The target is a DUF4277 domain-containing protein from Cyanophyceae.

Target sequence: MAHLPQQIISERIDDVVLLLEVMKKMGLPEILNQYLPRHWKQEGLDWGWVACIWLSYIISQGDHRKVRVREWVEQRHYTIEQVCGIKIRETDFTDDRLGILLKRLSKPETWK

Starting antibody Fv, with heavy (HC) and light (LC) chains each numbered sequentially: VH: EVKLVESGGDLVKPGGSLKLSCAASGFTISYYWMSWVRQTPDKRLEWVATINSDGSKTYYPDSVKGRFTISRDNAKNTLYLQIDSLKSEDTAIYFCARDEDDIIMSYWGQGTSVTVSS VL: DIVMTQSPATLSVTPGDRVSLSCRASQTAEPYLHWYQQKSHESPRLLIKFADTLESGIPSRFSGSGSGSDFTLSINSVEPEDVGVYYCQNIYKPPPTFGGGTKLEIK

In silico complex, binder last:
Amino acid sequence: MAHLPQQIISERIDDVVLLLEVMKKMGLPEILNQYLPRHWKQEGLDWGWVACIWLSYIISQGDHRKVRVREWVEQRHYTIEQVCGIKIRETDFTDDRLGILLKRLSKPETWK
Amino acid sequence: EVKLVESGGDLVKPGGSLKLSCAASGFTISYYWMSWVRQTPDKRLEWVATINSDGSKTYYPDSVKGRFTISRDNAKNTLYLQIDSLKSEDTAIYFCARDEDDIIMSYWGQGTSVTVSS
Amino acid sequence: DIVMTQSPATLSVTPGDRVSLSCRASQTAEPYLHWYQQKSHESPRLLIKFADTLESGIPSRFSGSGSGSDFTLSINSVEPEDVGVYYCQNIYKPPPTFGGGTKLEIK
């Protein structure tokens, strides 16, 4: 176990485990990926998980500002990866990455 | 300070070859996708090659595919473009550019001039 | 390939004018549409990313707008230092393509 069970899990987990487990069991990230395909140059996390983790931030913190999402994810990095079974890159939640997602989600054709 | 310096442009005859270099300083290229874009004498910009961070993926337009080879040496912080079977339409100023993972050519070098003439 | 068409080819203005430069794509390019400025004897410089987001360090008189396949770069009060050629770029899918440019010049 590289992440010691330790004082390190002293992260503020909040309700993130429950929210992410529910979304994972719903298959929500996979559903969203069908409507939000990766850009041909995109590396890192699929859009479905970016959206689900951002939604968990909004529900948990009551804050829509994307400039704070990156810090929130970093503080809970290990927890999110373990619950979701994913790997998070430092660039998965940049302002640019989140801005692209918001633009794509605002399009009516995404919801067809 | 982010800086990209191209070199290796020259006057060559049709059918010839050149290897262009792009020396990067102020950042480590291994974290970035890198691209080559050329500007023809009529001032049009044309993308000619892209390479991902570790060099495992390369991309070219049909106009240069099979003739141009992009490569990188991350240990030397240097990007390369091998240009073979040169044609007169390859005459251009060749710029290297740093791409972000979010697909933005955020920094460009000053360019190196390639002229293909008989 | 996505063809990018810029208009007008040349725009002659007086300092202080509000101007708009058009960029049209042959199919959707949103949001992967960027704008670059190239001054004489210089390399291109990124101005606007993702159609409407101003790059850090770029003066606020520049703005971008548009959706789908129609995009606009606006300068709300042209300054003499804005002389140059402006290019839009699509990177929605390979190959990335540039428009033919709009030359901005002072009368």
């Amino acid at each position: 176990m590289a992440h010691l069970p330790q004082q390190i899990i002293s992260e503020r987990i909040d309700d993130v485990v429950l929210l992410l487990e529910v979304m994972k069991k719903m298959g929500l990230p996979e559903i969203l990926n069908q409507y939000l395909p990766r850009h041909w140059k995109q590396e890192g996390l699929d859009w479905g998980w970016v959206a689900c983790i951002w939604l968990s931030y909004i529900i948990s913190q009551g804050d829509h500002r994307k400039v704070r999402v990156r810090e929130w994810v970093e503080q809970r990095h290990y927890t999110i990866e373990q619950v979701c079974g994913i790997k998070i890159r430092e660039t998965d939640f940049t302002d640019d990455r989140l801005g692209i997602l918001l633009k794509r989600l605002s399009k009516p054709e995404t919801w067809k | 300070e982010v800086k990209l310096v191209e070199s290796g442009g020259d006057l060559v005859k049709p059918g010839g070859s050149l290897k262009l270099s792009c020396a990067a300083s102020g950042f480590t290229i291994s974290y970035y996708w890198m691209s080559w874009v050329r500007q023809t004498p009529d001032k049009r910009l044309e993308w000619v090659a892209t390479i991902n961070s570790d060099g495992s993926k390369t991309y070219y337009p049909d106009s240069v595919k099979g003739r141009f080879t992009i490569s990188r040496d991350n240990a030397k912080n240097t990007l390369y473009l091998q240009i073979d079977s040169l044609k007169s339409e390859d005459t251009a100023i060749y710029f290297c550019a740093r791409d972000e993972d979010d697909i933005i050519m955020s920094y460009w070098g000053q360019g190196t001039s390639v002229t293909v003439s008989s | 390939d996505i063809v990018m068409t810029q208009s007008p080819a040349t725009l002659s203005v007086t300092p202080g004018d509000r101007v708009s430069l058009s960029c049209r794509a042959s199919q959707t390019a949103e949001p992967y549409l960027h704008w670059y400025q190239q001054k004489s004897h210089e390399s291109p410089r990124l101005l606007i990313k993702f159609a409407d987001t101003l790059e850090s360090g770029i003066p606020s008189r520049f703005s971008g707008s548009g959706s789908g396949s129609d995009f606009t770069l606006s300068i709300n009060s042209v300054e003499p230092e804005d002389v140059g050629v402006y290019y839009c770029q699509n990177i929605y899918k390979p190959p990335p393509t540039f428009g033919g440019g709009t030359k901005l010049e002072i009368k």

Every structure here, and every gain, loss or tie, is computed rather than measured.

Problem: How does HC Y59I/LC P96F, in CDR-H2 and CDR-L3, compare with the starting design?

Solution: The mutant is far less likely to bind, by the model, and cannot be placed reliably. Both original residues rest against target loop residue W40. Reshaping its surroundings may spoil the fit, but neither swap can be blamed individually. The starting design remains the incumbent.

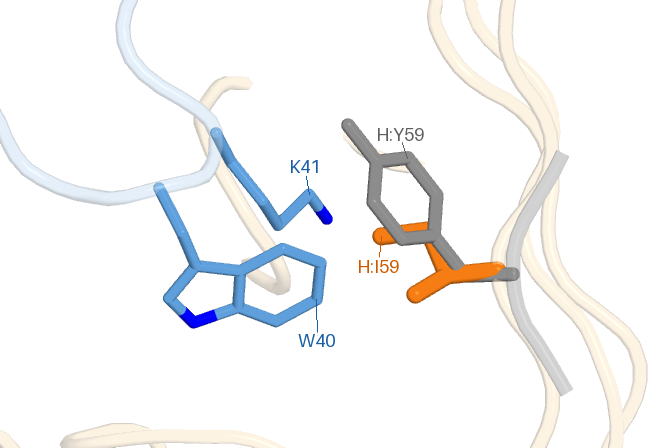
HC Y59I, overlaid on the starting pose, is shown by target W40 and K41, with the old side chain gray, the new one orange and target residues blue. Here and below, any dashes link polar atoms that lie close in one sampled model; the discussion ignores those that don't recur across predictions.

Problem: What does LC I91L do in CDR-L3?

Solution: Predicted binding is about level, so the incumbent stays. Isoleucine packs against target W40 and K41, with backbone hydrogen bonds to target H39 and W40. Leucine keeps only the H39 bond, while a new salt bridge between HC D101 and target R97 may compensate.

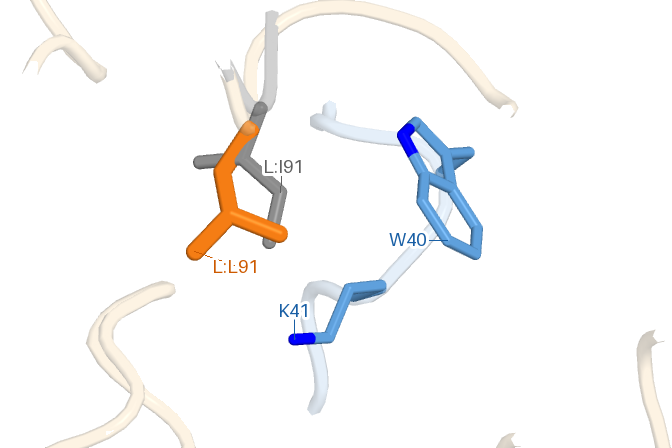
LC I91L is shown beside target W40 and K41.

Problem: What follows from HC I103F in CDR-H3?

Solution: This swap is predicted to diminish binding sharply and is dropped. Isoleucine nestles against target H39 and K41. The phenylalanine mutant yields no dependable pose, leaving the cause unclear.

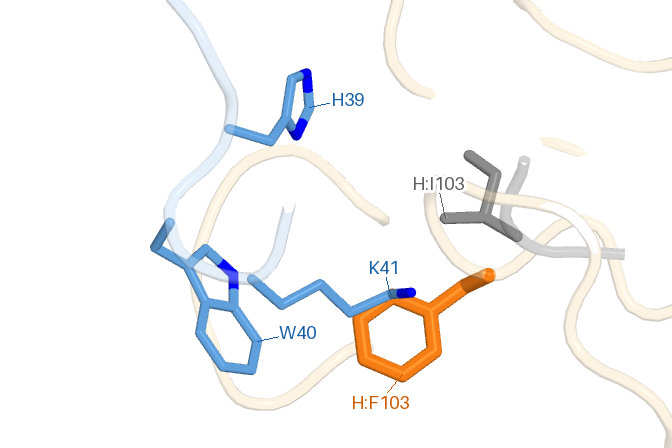
HC I103F is shown with target H39, W40 and K41.

Problem: How does HC T50E/LC P31E, in CDR-H2 and CDR-L1, fare?

Solution: It ties in the prediction, and neither swap is kept. HC T50 only grazes target K41, whereas glutamate packs against it and forms a salt bridge. LC 31 trades packing on target K103 for a salt bridge to target K107. New hydrogen bonds reach target K103 and W40, but LC Y32 loses its packing on target I100, as does LC F50 on target D96. These losses may cancel the polar gains.

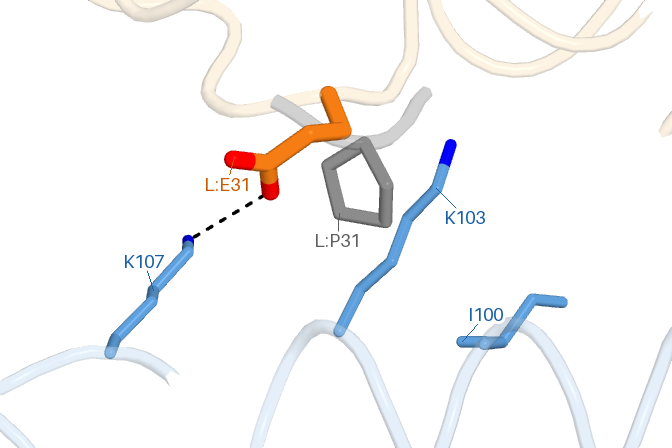
LC P31E is shown near target I100, K103 and K107.

Problem: What is the effect of HC W33Y in CDR-H1?

Solution: The modelled interaction gets weaker, and the incumbent stands. Tryptophan lies against target K41 and E43 and hydrogen-bonds to the latter. Tyrosine's hydroxyl might sit poorly here, but no trustworthy pose is available to check.

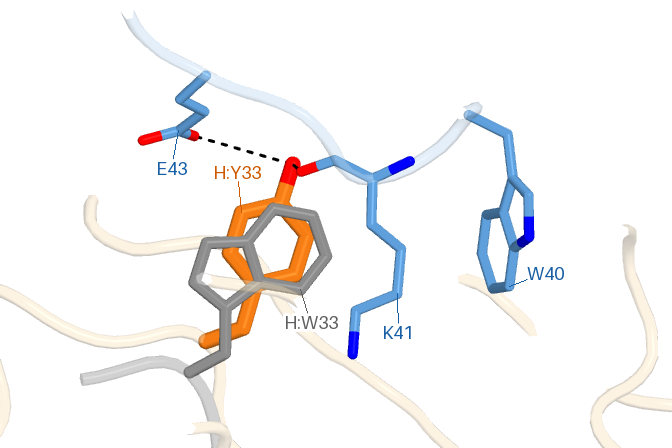
HC W33Y is shown with target W40, K41 and E43.

Problem: How does HC I103F/LC Y92N, in CDR-H3 and CDR-L3, compare?

Solution: The pair comes out ahead in the prediction and becomes the incumbent. Phenylalanine keeps isoleucine's contacts with target H39 and K41 and extends to target Q42 and I100. LC 92 gives up its backbone hydrogen bond to target H39, now only brushing H39 and W40, and LC I91 stops packing on target K41.

Since HC I103F alone does so poorly, its value depends on context. Shrinking LC 92 may let the loops accommodate the ring, though LC Y92N is never tested alone.

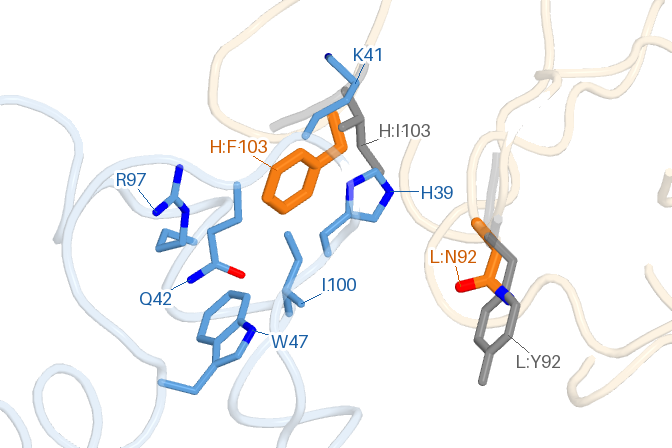
HC I103F/LC Y92N is shown among target H39, K41, Q42, W47, R97 and I100.

Problem: What happens with LC T53D/I91L, in CDR-L2 and CDR-L3?

Solution: The model finds this mutant more likely to bind, and both swaps join the incumbent. Threonine hardly reaches target K103, while aspartate forms a salt bridge with this helical lysine. LC 91 keeps its backbone hydrogen bonds to target H39 and W40. The charge pair is the plausible source of the gain, although LC I91L's earlier tie comes from a different background.

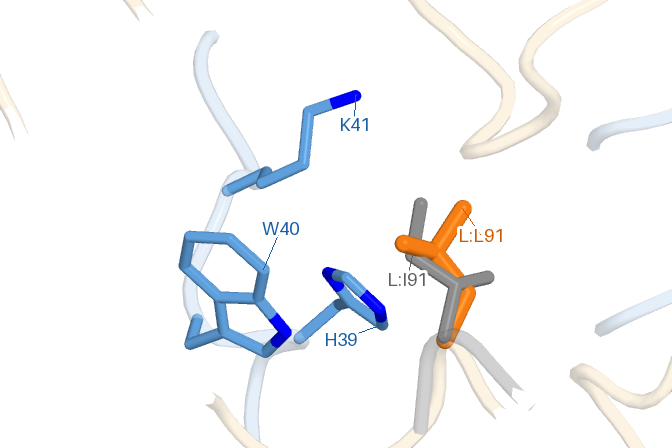
LC I91L is shown beside target H39, W40 and K41.

Problem: What does LC F50P do in CDR-L2?

Solution: It falls far behind in the prediction and is discarded. Phenylalanine spans target D96, I100 and K103 along a helix, while proline touches only I100. LC P31 also loses target K103, and HC D101 its salt bridge to target R97. Proline is probably too short to cover this surface, and its rigidity may distort the loop.

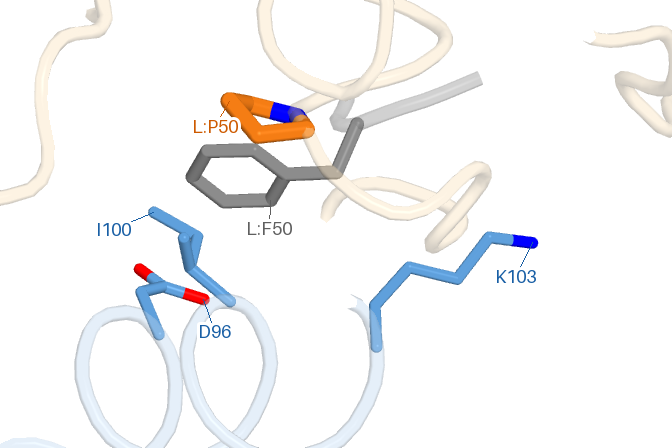
LC F50P is shown against target D96, I100 and K103.

Problem: How does LC F50M/N92S, in CDR-L2 and CDR-L3, fare?

Solution: The modelled interaction holds roughly steady, leaving the incumbent in place. Methionine loses target D96 but still covers I100 and K103, adding a backbone hydrogen bond to the lysine. This suggests a long hydrophobic chain can replace the ring. Serine, like asparagine, only skims target H39 and W40. Elsewhere, HC D102 replaces HC F103 against target I100 and loses its hydrogen bond to target T94.

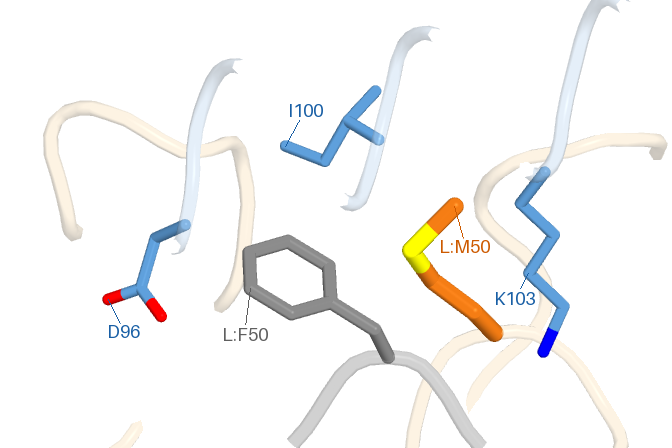
LC F50M is shown against target D96, I100 and K103.

Problem: What follows from LC D52E/D53G in CDR-L2?

Solution: The pair is predicted to diminish binding and is not kept. Each aspartate forms a salt bridge with target K103. Glutamate retains the charge but scarcely meets the lysine, and glycine makes no lasting contact. LC F50 also exchanges its packing on target K103 for a backbone hydrogen bond. Losing the charge pairing probably matters, though the swaps cannot be separated.

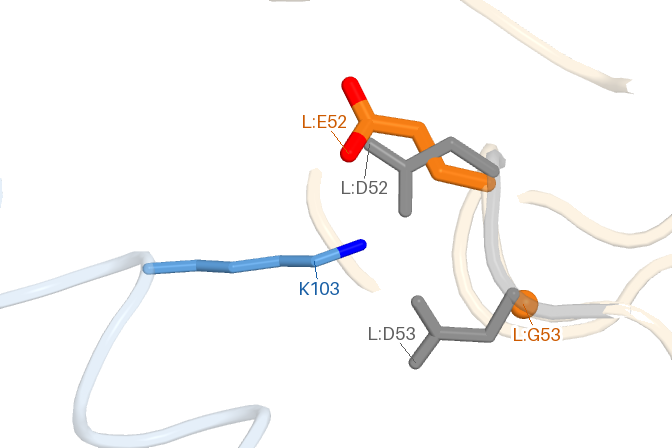
LC D52E/D53G is shown near target K103.

Problem: What is the effect of LC N92E in CDR-L3?

Solution: Binding is about as likely as before, by the model, and asparagine stays. Both residues merely brush target H39 and W40, so the added charge apparently finds no partner.

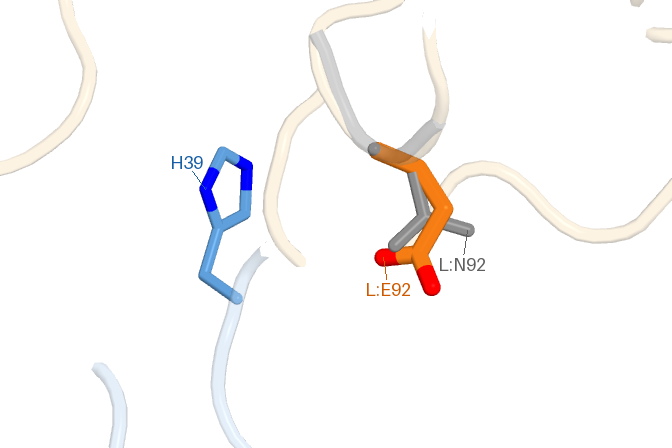
LC N92E is shown beside target H39.

Problem: How does HC Y59K, in CDR-H2, compare?

Solution: The prediction is essentially unchanged, as is the incumbent. Lysine packs against target W40 just as tyrosine does, presumably using its long hydrocarbon stem. An aromatic ring seems optional here.

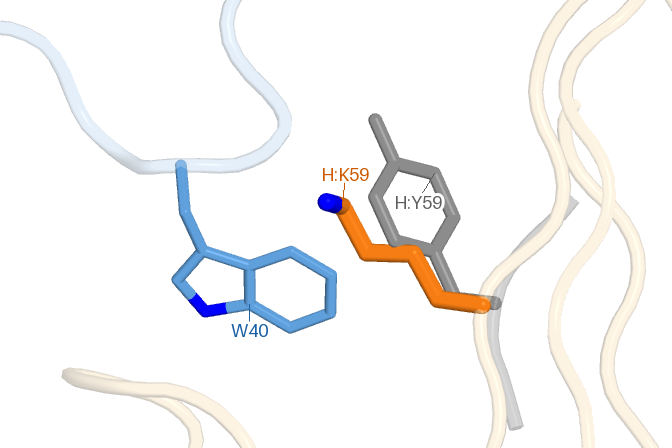
HC Y59K is shown against target W40.

Problem: What happens with HC W33F in CDR-H1?

Solution: The mutant draws level in the prediction and is not adopted. Phenylalanine preserves the packing on target K41 and E43 without tryptophan's hydrogen bond to E43, so that bond looks dispensable. Ring size alone is therefore unlikely to explain the tyrosine result, though the backgrounds differ.

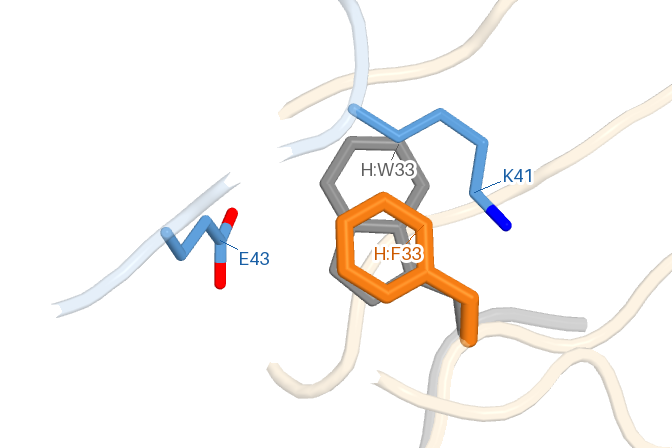
HC W33F is shown with target K41 and E43.

Problem: What does LC P31V do in CDR-L1?

Solution: This swap is predicted to boost binding and enters the incumbent. Proline packs on target K103, while valine reaches both K103 and R104. Neighbouring LC E30 gains a salt bridge to target R104 and stops packing on target K107. The branched side chain likely suits the hydrocarbon stems of these basic residues, and removing proline may free the loop to adjust.

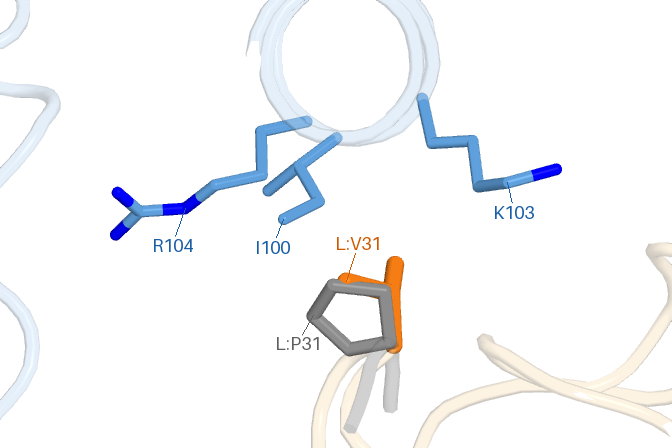
LC P31V is shown near target I100, K103 and R104.

Problem: How does HC F103E fare in CDR-H3?

Solution: The modelled interaction gets much weaker, so phenylalanine stays. In the incumbent, its ring sits among target H39, K41, Q42, W47, R97 and I100. Glutamate retains only H39, and HC D102 loses its packing on target R97. Despite the positive charges nearby, this pocket appears to need nonpolar bulk.

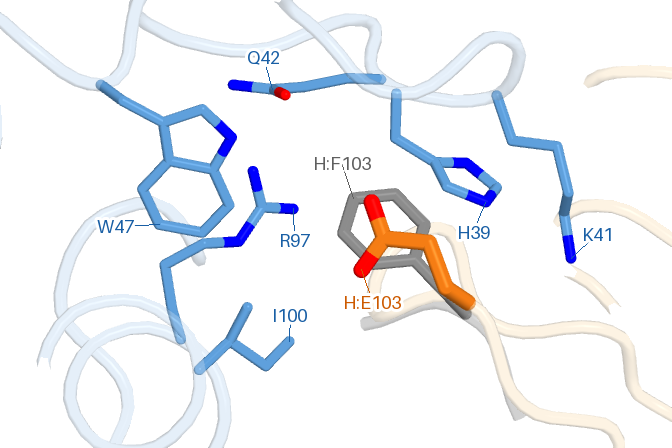
HC F103E is shown among target H39, K41, Q42, W47, R97 and I100.

The best design overall carries HC I103F and LC P31V/T53D/I91L/Y92N. It comes out far ahead of the start in the prediction, with a confidently modelled interface.

Final sequence: VH: EVKLVESGGDLVKPGGSLKLSCAASGFTISYYWMSWVRQTPDKRLEWVATINSDGSKTYYPDSVKGRFTISRDNAKNTLYLQIDSLKSEDTAIYFCARDEDDFIMSYWGQGTSVTVSS VL: DIVMTQSPATLSVTPGDRVSLSCRASQTAEVYLHWYQQKSHESPRLLIKFADDLESGIPSRFSGSGSGSDFTLSINSVEPEDVGVYYCQNLNKPPPTFGGGTKLEIK

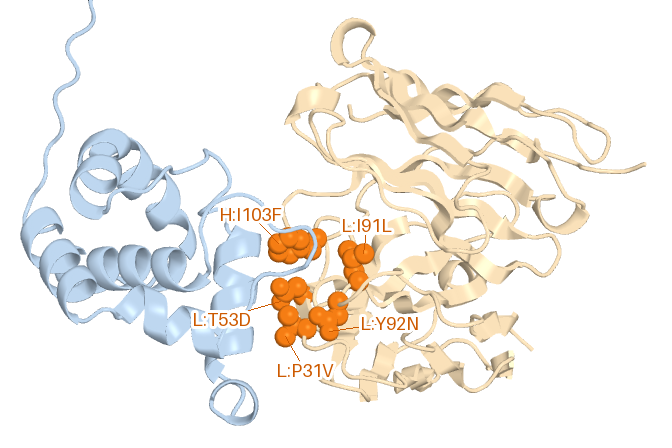
The final complex shows the target in pale blue, the binder in pale orange and side chains that differ from the start as orange spheres.

The predictions favor a binder that grips both the target's H39–E43 loop and its D96–R104 helical face. Between them, HC 103 does best with phenylalanine, provided LC Y92 is replaced. Asparagine serves at LC 92, and glutamate and serine appear tolerated. Along the loop, the model accepts tryptophan or phenylalanine at HC 33, tyrosine or lysine at HC 59, and either leucine or isoleucine at LC 91.

On the helix, it favors a large hydrophobic residue at LC 50, valine at LC 31, and aspartates at LC 52 and 53 facing target K103. Further acids, HC D99, D101 and D102 and LC E30, pair with target K41, R89, R97 and R104, though their individual worth is untested.

The predictions argue against proline at LC 50, glutamate at HC 103, tyrosine at HC 33, and the combinations HC Y59I/LC P96F and LC D52E/D53G. Added salt bridges seem most useful when the surrounding packing survives.